# An antibody Fv against the N-terminal stretch of RidA

A glutamate on a strand near the N terminus of the bacterial enamine deaminase RidA stood out at this site, ringed by hydrogen-bonding side chains from the starting Fv. All structures and binding outcomes here came from computation, not measurement.

Target sequence: MTNKHMEIVDWDDAPVELNHYPAGISVTGGKMIFLSGVTAAPAYHSHPHVAEEFDKMPQDMEGQTRAALEKVKKSLESVGGSMSDVVDTVWFLRDMTTQEEMRKVRREFFGDHRPSSTTVQIVRTATDPRCLIEIKVVAVVDA

Starting Fv: VH: QVQLVQSGAEVKKPGASVKVSCKASGYDFDEHKMHWVRQAPGQGLEWMGYINPYSGNTKYNEKFKGKATMTSDTSASTAYMELSSLRSDDTAVYYCARGLGEKQIFGYWGQGTTVTVSS VL: DIVMTQSPSTLSASVGDRVTITCKASQSIYKVLAWYQQKPGKAPKLLISDASTLQSGVPSRFSGSGSGTEFTLTISSLQPDDFATYFCQQYLTKLLTFGQGTKLEIK

This is the structural model for those sequences.
Amino acid sequence: MTNKHMEIVDWDDAPVELNHYPAGISVTGGKMIFLSGVTAAPAYHSHPHVAEEFDKMPQDMEGQTRAALEKVKKSLESVGGSMSDVVDTVWFLRDMTTQEEMRKVRREFFGDHRPSSTTVQIVRTATDPRCLIEIKVVAVVDA
Amino acid sequence: QVQLVQSGAEVKKPGASVKVSCKASGYDFDEHKMHWVRQAPGQGLEWMGYINPYSGNTKYNEKFKGKATMTSDTSASTAYMELSSLRSDDTAVYYCARGLGEKQIFGYWGQGTTVTVSS
Amino acid sequence: DIVMTQSPSTLSASVGDRVTITCKASQSIYKVLAWYQQKPGKAPKLLISDASTLQSGVPSRFSGSGSGTEFTLTISSLQPDDFATYFCQQYLTKLLTFGQGTKLEIK
Repeated sequence: MTNKHMEIVDWDDAPVELNHYPAGISVTGGKMIFLSGVTAAPAYHSHPHVAEEFDKMPQDMEGQTRAALEKVKKSLESVGGSMSDVVDTVWFLRDMTTQEEMRKVRREFFGDHRPSSTTVQIVRTATDPRCLIEIKVVAVVDA
Repeated sequence: QVQLVQSGAEVKKPGASVKVSCKASGYDFDEHKMHWVRQAPGQGLEWMGYINPYSGNTKYNEKFKGKATMTSDTSASTAYMELSSLRSDDTAVYYCARGLGEKQIFGYWGQGTTVTVSS
Repeated sequence: DIVMTQSPSTLSASVGDRVTITCKASQSIYKVLAWYQQKPGKAPKLLISDASTLQSGVPSRFSGSGSGTEFTLTISSLQPDDFATYFCQQYLTKLLTFGQGTKLEIK
């Protein structure tokens, strides 16, 4: 269920009841929250990077997606929001053949809520070569 | 309990305009779109469009663009639909309706407002 | 636009009869279909969503079925209160369309 600040944008003949994301979302009012990109990497780690700090990341797409989305959830909760307040998501995957593993976890966290969405394959994230996914989230919460 | 109460019947001459009101109660008015549906005498139902009372955004069935104007007043919990340049074929019952959740199926309807256009 | 076509336009039946009303979509709408009942001088009443899900307070003698382009509303044992006009509606897209209606009359 979207909050009152959001309205789905679709063209007239789009099959809105079937799509797992709309063509867009318009936002009116509220407080916009722009989260930094999130991976399964430890929230705080050394710079320059120390490889051993990343050894405990989950090694598969399902585990890493869950770890990243838990961080998104915690960040939204810190401002009084929830996953249902997410407007827009970008999913950066290292290996598109694992997209369904990511989608399984996405369905778990978002339920019936359908933010706008972009999914693309990348060479790697900036953080660590073992990061399989990075997620960018924009949300709107009550002011 | 959700209730939608519409303004009374109107008789108008061709070329005039009419503004139908729909006062809502029993829910947070700005959290749900308000839809308008037309039913000409002896005919079926035609979806006309909606307004989102929070944002003011509207969506019109192409058939009614330029004919219908949908507005709302959140402080009065009231939606409005205005018909311009009335013709005899605008004679119909006009309903306001609210969906169930985010689905565009109408669980709540006003009682209807009969608009008669005759010379 | 997705055109919804109902048949028959008028159906005469007796109390106790089993009746079936058909709705056809001009393209697949999967199961994204609702049924409404309307009595003279009254607003429509939602009966069924998602082709087959009965709304709260609707008698169990009403049932819906179908998917894709063909759908049916069935009343298993017609009661006096069921004489009305029935409309189907697709809500797959934002451009909502209704069938033209089926009038169920007492024989």

That glutamate, target E7, faced CDR-H2, while VL lay along target D12 to L18. Numbering is sequential along each chain, and the incumbent is the best design so far.

## The VH loops and CDR-L3

Benchmarked against the starting Fv, the candidate with VH N57S and E102D ranked higher for predicted binding and became the incumbent. VH S57 kept the hydrogen bond to target E7 but no longer packed against it. VH D102 stayed against target M1 and hydrogen-bonded to the backbone of M1 and T2. Shorter side chains may have made these polar contacts with less loss of flexibility, though neither substitution was tested alone.

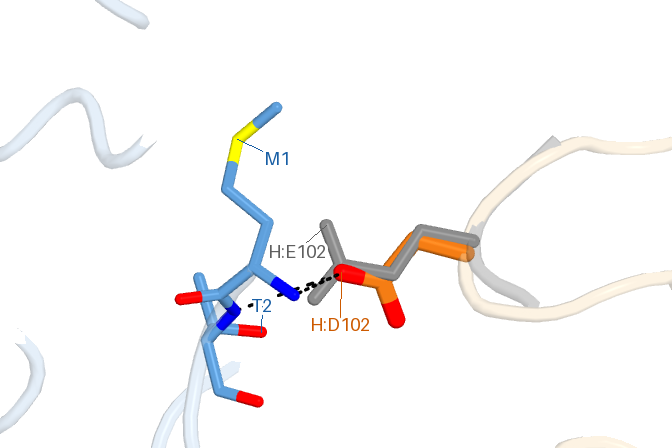
VH E102D is shown with the old side chain in gray, the new one in orange, and target M1 and T2 in blue. The close-ups each come from a single predicted structure, whose polar contacts are dashed; the description keeps to bonds found in a majority of the models.

Within VH, the Y50E and D102T substitutions sharply decreased predicted affinity, so the incumbent stayed. VH Y50 had only grazed target E7, while VH D102 had held the target's first residues. No reliable pose emerged. A carboxylate near target E7 could have been repelled, but the lost aspartate may also have mattered.

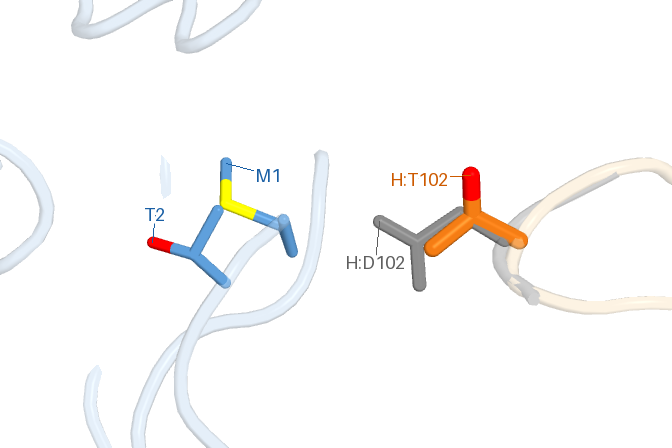
VH D102T is shown beside target M1 and T2.

Once VH K33E, VL L92F and VL L95Y were introduced, the modelled interaction weakened greatly. VL L92 had rested on target P15 and L18, VL L95 on target D12, and VH K33 had hardly reached target E7. The aromatic rings may have crowded the target loop, but the complex was too uncertain to tell.

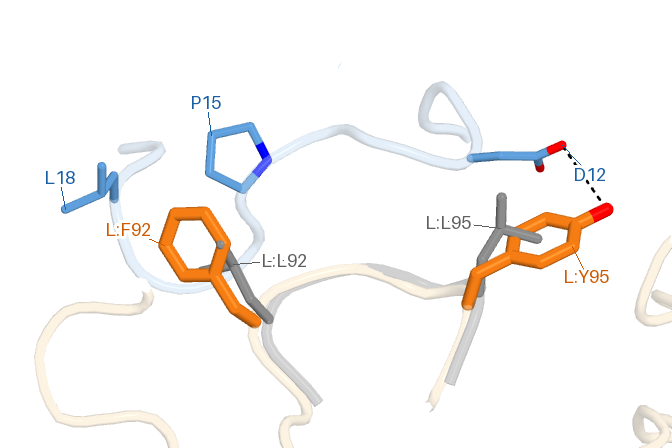
VL L92F and L95Y are shown with target D12, P15 and L18.

## Around target K4, E7 and E17

The next mutant was VH N52Y; predicted binding was greatly enhanced, and it became the incumbent. The asparagine had hydrogen-bonded to target E7. The tyrosine still packed against E7 but bonded to the backbone of target K4 instead, suggesting that its longer reach tied the two residues together. The gain came despite a lost salt bridge between VH D30 and target K4.

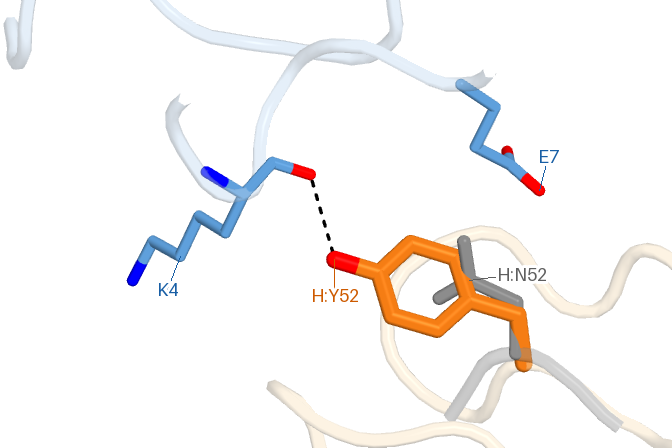
VH N52Y is shown with target K4 and E7.

Against the incumbent, the candidate combining VH K33E, VH Q104R and VL V32A ranked higher for computed binding and was carried forward. VH position 33 had no stable contact either way, VH position 104 shifted its faint touch from target E17 to V16, and VL A32 met target E17 as the valine had.

Elsewhere, VL K94 traded packing on target D10 for packing and a salt bridge with target D12. That pairing may have outweighed the new approach of VL D50 to the like-charged target E17, but no single substitution could be credited.

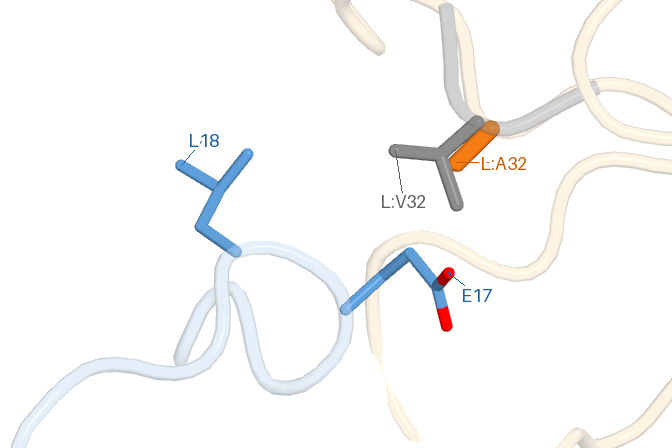
VL V32A is shown beside target E17 and L18.

The VH E31Q and Y54S substitutions decreased expected affinity steeply. VH E31 had leaned on target K4, and VH Y54 had covered target K4, H5 and T28 while hydrogen-bonding to H5. Serine could hardly have replaced that broad ring, although without a dependable pose this remained an inference.

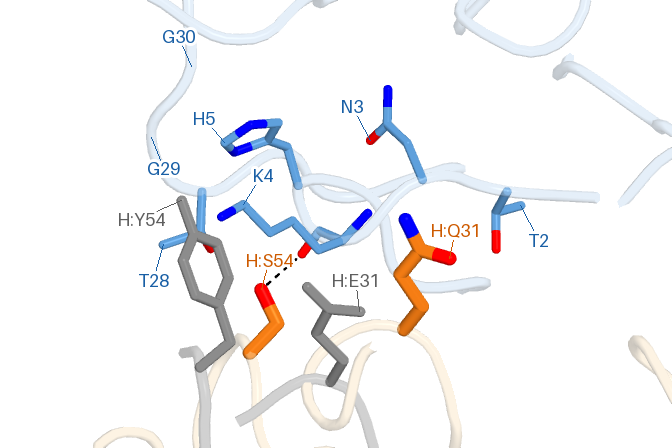
VH Y54S and E31Q are shown with target residues including K4, H5 and T28.

Once VH Y52N, S57N and R104Q restored the starting residues, the predicted interaction became far weaker. Both asparagines hydrogen-bonded to target E7, but the bond to the target K4 backbone disappeared, and VH Q104 found no lasting partner. VH E33 now sat near the like charge of target E7, and VL K94 let go of target D10 and D12. The cost may have been spread across both chains.

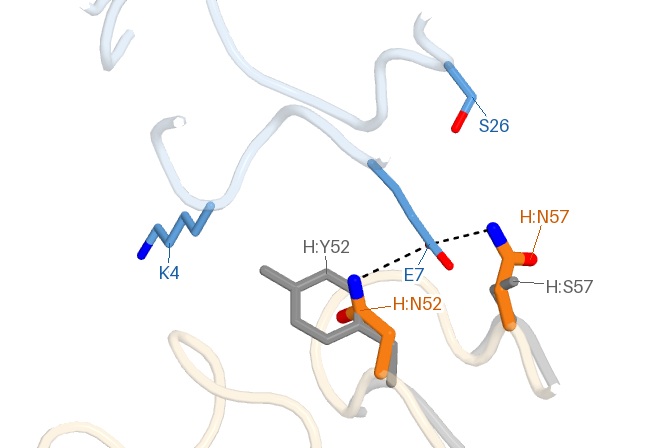
VH Y52N and S57N are shown with target K4, E7 and S26.

## The VL edge at target D13 and L18

In the mutant with VL Y30N and T93P, predicted binding was diminished. VL N30 still touched target L18, and VL P93 still touched target D13, but VL K94 lost its salt bridge to target D12. Proline restricts the backbone and might have repositioned the neighboring lysine; asparagine also offered the target leucine less nonpolar surface.

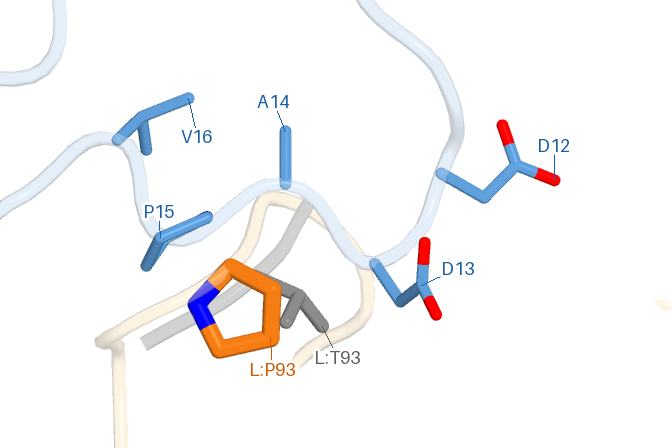
VL T93P is shown along target D12 to V16.

## CDR-H2 and the contacts near target P15

Benchmarked against the incumbent, VH Y52N alone ranked lower for predicted binding. The asparagine swapped the target K4 backbone bond for one to target E7, and VH D30 regained its salt bridge with K4. This isolated the tyrosine's value and suggested that the additional reversions had deepened the earlier drop.

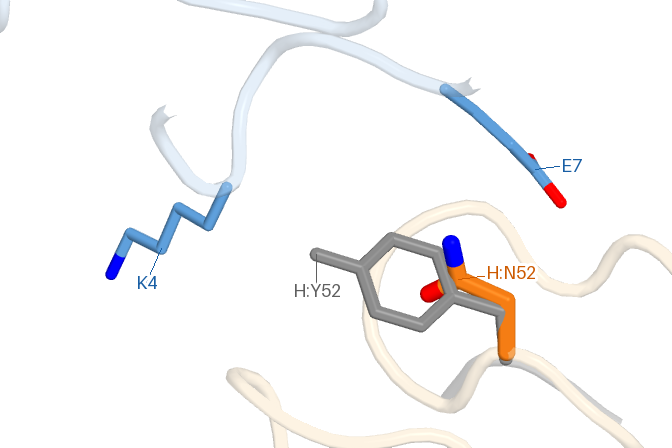
VH Y52N is shown with target K4 and E7.

At the same position, VH Y52W greatly decreased computed affinity. Tryptophan kept both the target K4 backbone bond and the packing on target E7, so its own contacts did not explain the loss. Target K4 changed partners from VH E31 to VH D30, hinting that the larger ring disturbed the local fit.

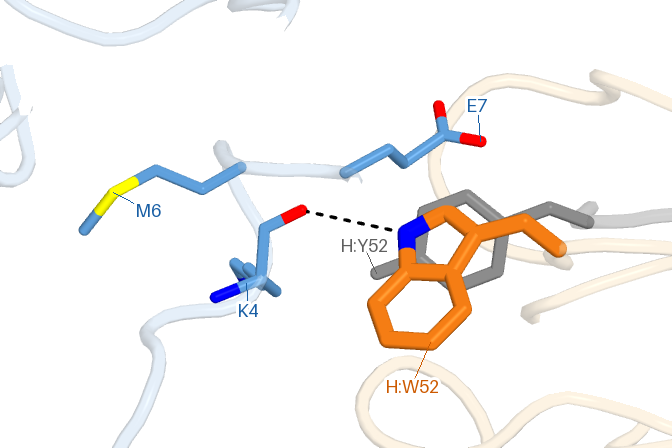
VH Y52W is shown with target K4, M6 and E7.

With VH Y54M, VH R104Y and VL L92Y introduced, the modelled interaction weakened severely. VH M54 reached target K4 but gave up H5 and T28, as might be expected without a ring or hydroxyl. VH Y104 made no persistent contact. VL Y92 kept its packing but lost the backbone bond to target E17, and VL K94 released target D10 and D12. Any of these losses could have contributed.

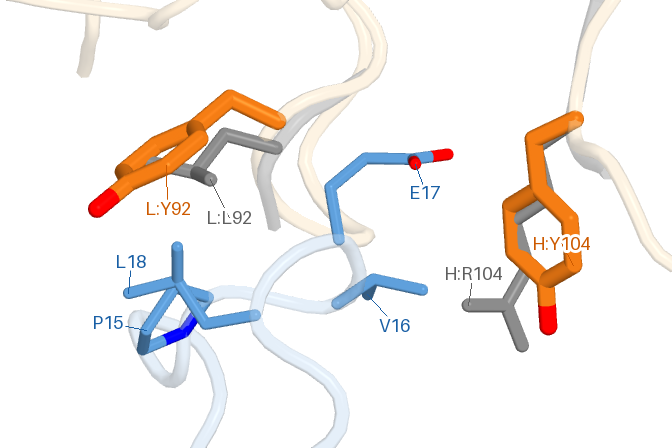
VL L92Y and VH R104Y are shown with target P15 to L18.

Another mutant paired VH Y52N with VL L92Y; expected binding was diminished. The bond to the target K4 backbone vanished again. VL Y92 retained target P15 and V16 but lost the packing on L18 and the backbone bond to E17. The drop resembled that of VH Y52N alone, leaving the VL substitution's own cost unclear.

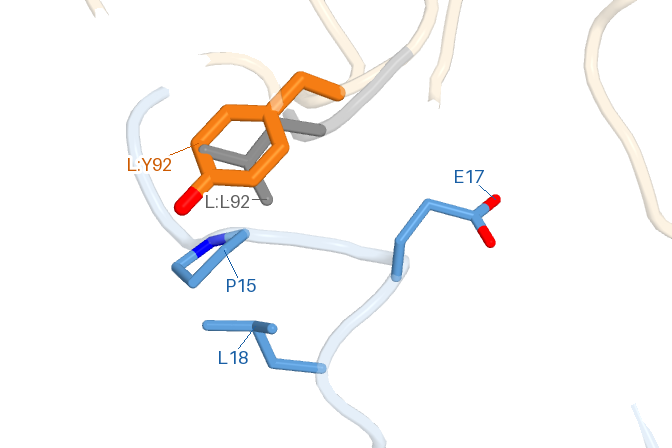
VL L92Y is shown with target P15, E17 and L18.

Compared with the incumbent, the candidate carrying VH Y54G, VL A32G and VL L92F ranked far lower for predicted binding. It could not be placed reliably on the target. The glycines removed side chains that had met target K4, H5, T28 and E17, and may have loosened their loops, while phenylalanine replaced the leucine that had fitted against target P15 and L18.

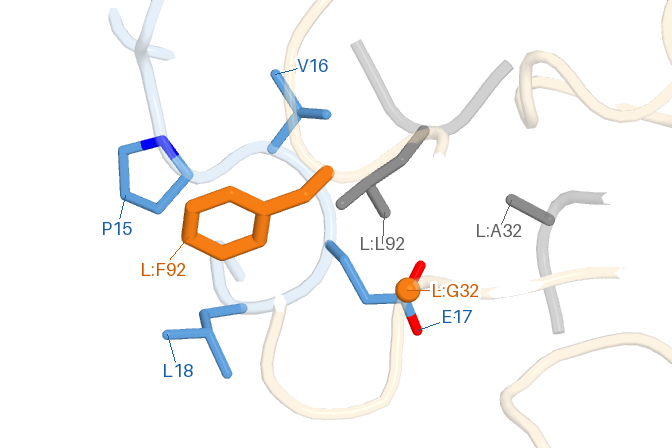
VL L92F and A32G are shown with target P15 to L18.

## The target's acidic stretch and N terminus

Together, VH R104S and VL K94L sharply decreased predicted affinity. The arginine had merely brushed target V16, whereas the lysine had bonded to the target D10 backbone and paired with D12. Leucine's side chain could do neither, making it the likelier cause, though no trustworthy pose confirmed this.

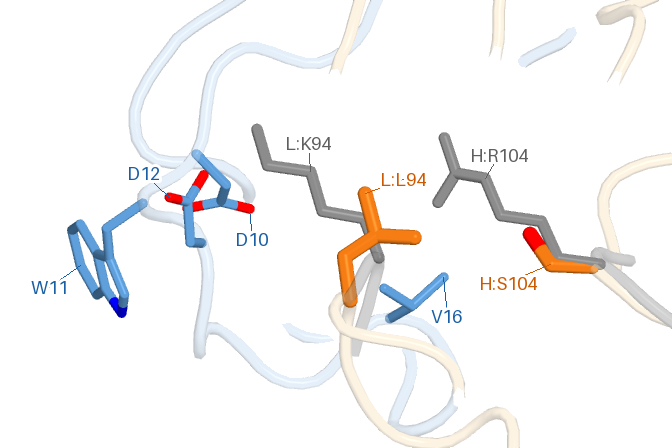
VL K94L and VH R104S are shown with target D10, W11, D12 and V16.

Once VL Y91I was introduced, the computed interaction weakened. Isoleucine still lay against target E17, but the salt bridge from VL K94 to target D12 was lost. The flat ring may have supported the arrangement of CDR-L3 better than a branched side chain did.

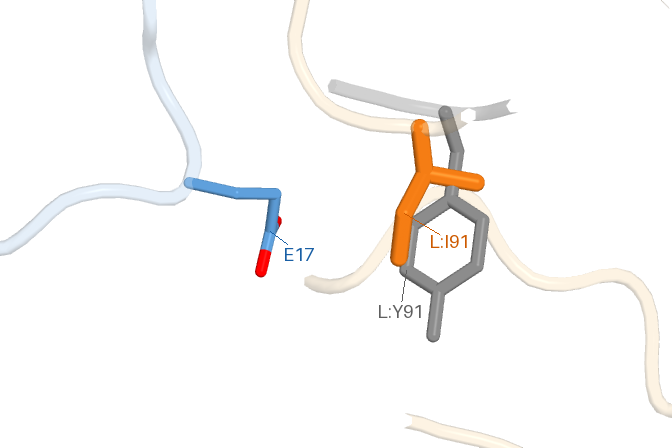
VL Y91I is shown beside target E17.

For mutant VH D102W, predicted binding was greatly diminished. The aspartate had only skimmed target M1 in this incumbent, and tryptophan made only glancing contact with target M1 and D112. VL K94 again lost its salt bridge. The local contacts explained little, although a large ring with almost nothing to bury against may have fitted poorly.

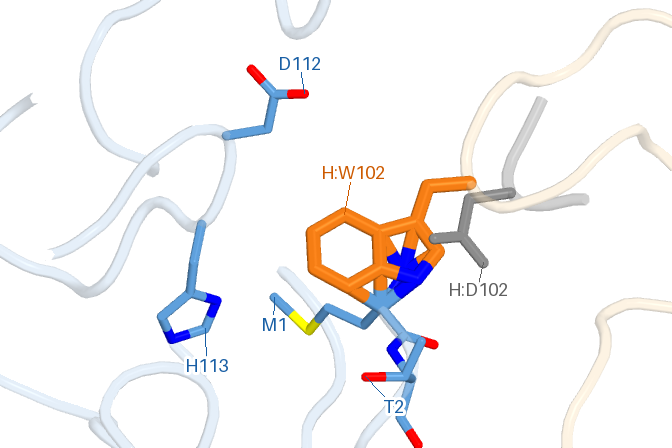
VH D102W is shown with target M1, T2, D112 and H113.

## The whole interface

The best design carried VH K33E, N52Y, N57S, E102D and Q104R, plus VL V32A. It ranked far above the start for predicted binding, with moderate confidence in its modelled interface.

Final Fv: VH: QVQLVQSGAEVKKPGASVKVSCKASGYDFDEHEMHWVRQAPGQGLEWMGYIYPYSGSTKYNEKFKGKATMTSDTSASTAYMELSSLRSDDTAVYYCARGLGDKRIFGYWGQGTTVTVSS VL: DIVMTQSPSTLSASVGDRVTITCKASQSIYKALAWYQQKPGKAPKLLISDASTLQSGVPSRFSGSGSGTEFTLTISSLQPDDFATYFCQQYLTKLLTFGQGTKLEIK

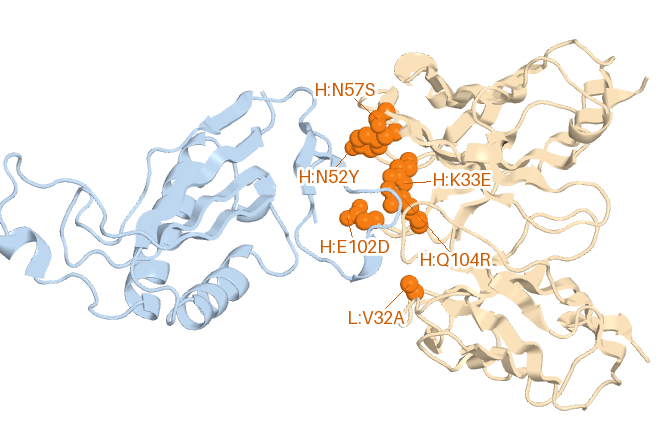
The final complex is shown with the target in pale blue, the binder in pale orange, and side chains that differ from the start as orange spheres.

On VH, the predictions favored tyrosine at position 52, spanning the target K4 backbone and E7; it beat both asparagine and tryptophan in single substitutions. Combined substitutions gave less direct support for VH Y54 over target K4, H5 and T28, and for a small hydrogen-bonding residue at VH 57 beside target E7.

On VL, they favored Y91 against target E17 and, more tentatively, L92 against target P15 and L18. Lysines met the target's acids, with VL K94 and VH K59 at D12 and VH K103 at E17. Of these, only VL K94 was varied, and every candidate that lost its salt bridge ranked lower.

The predictions argued against tryptophan at VH 102 and against combinations that removed the VH 54 ring, put an acid at VH 50, placed aromatics at VL 92, or stripped the charge from VL 94.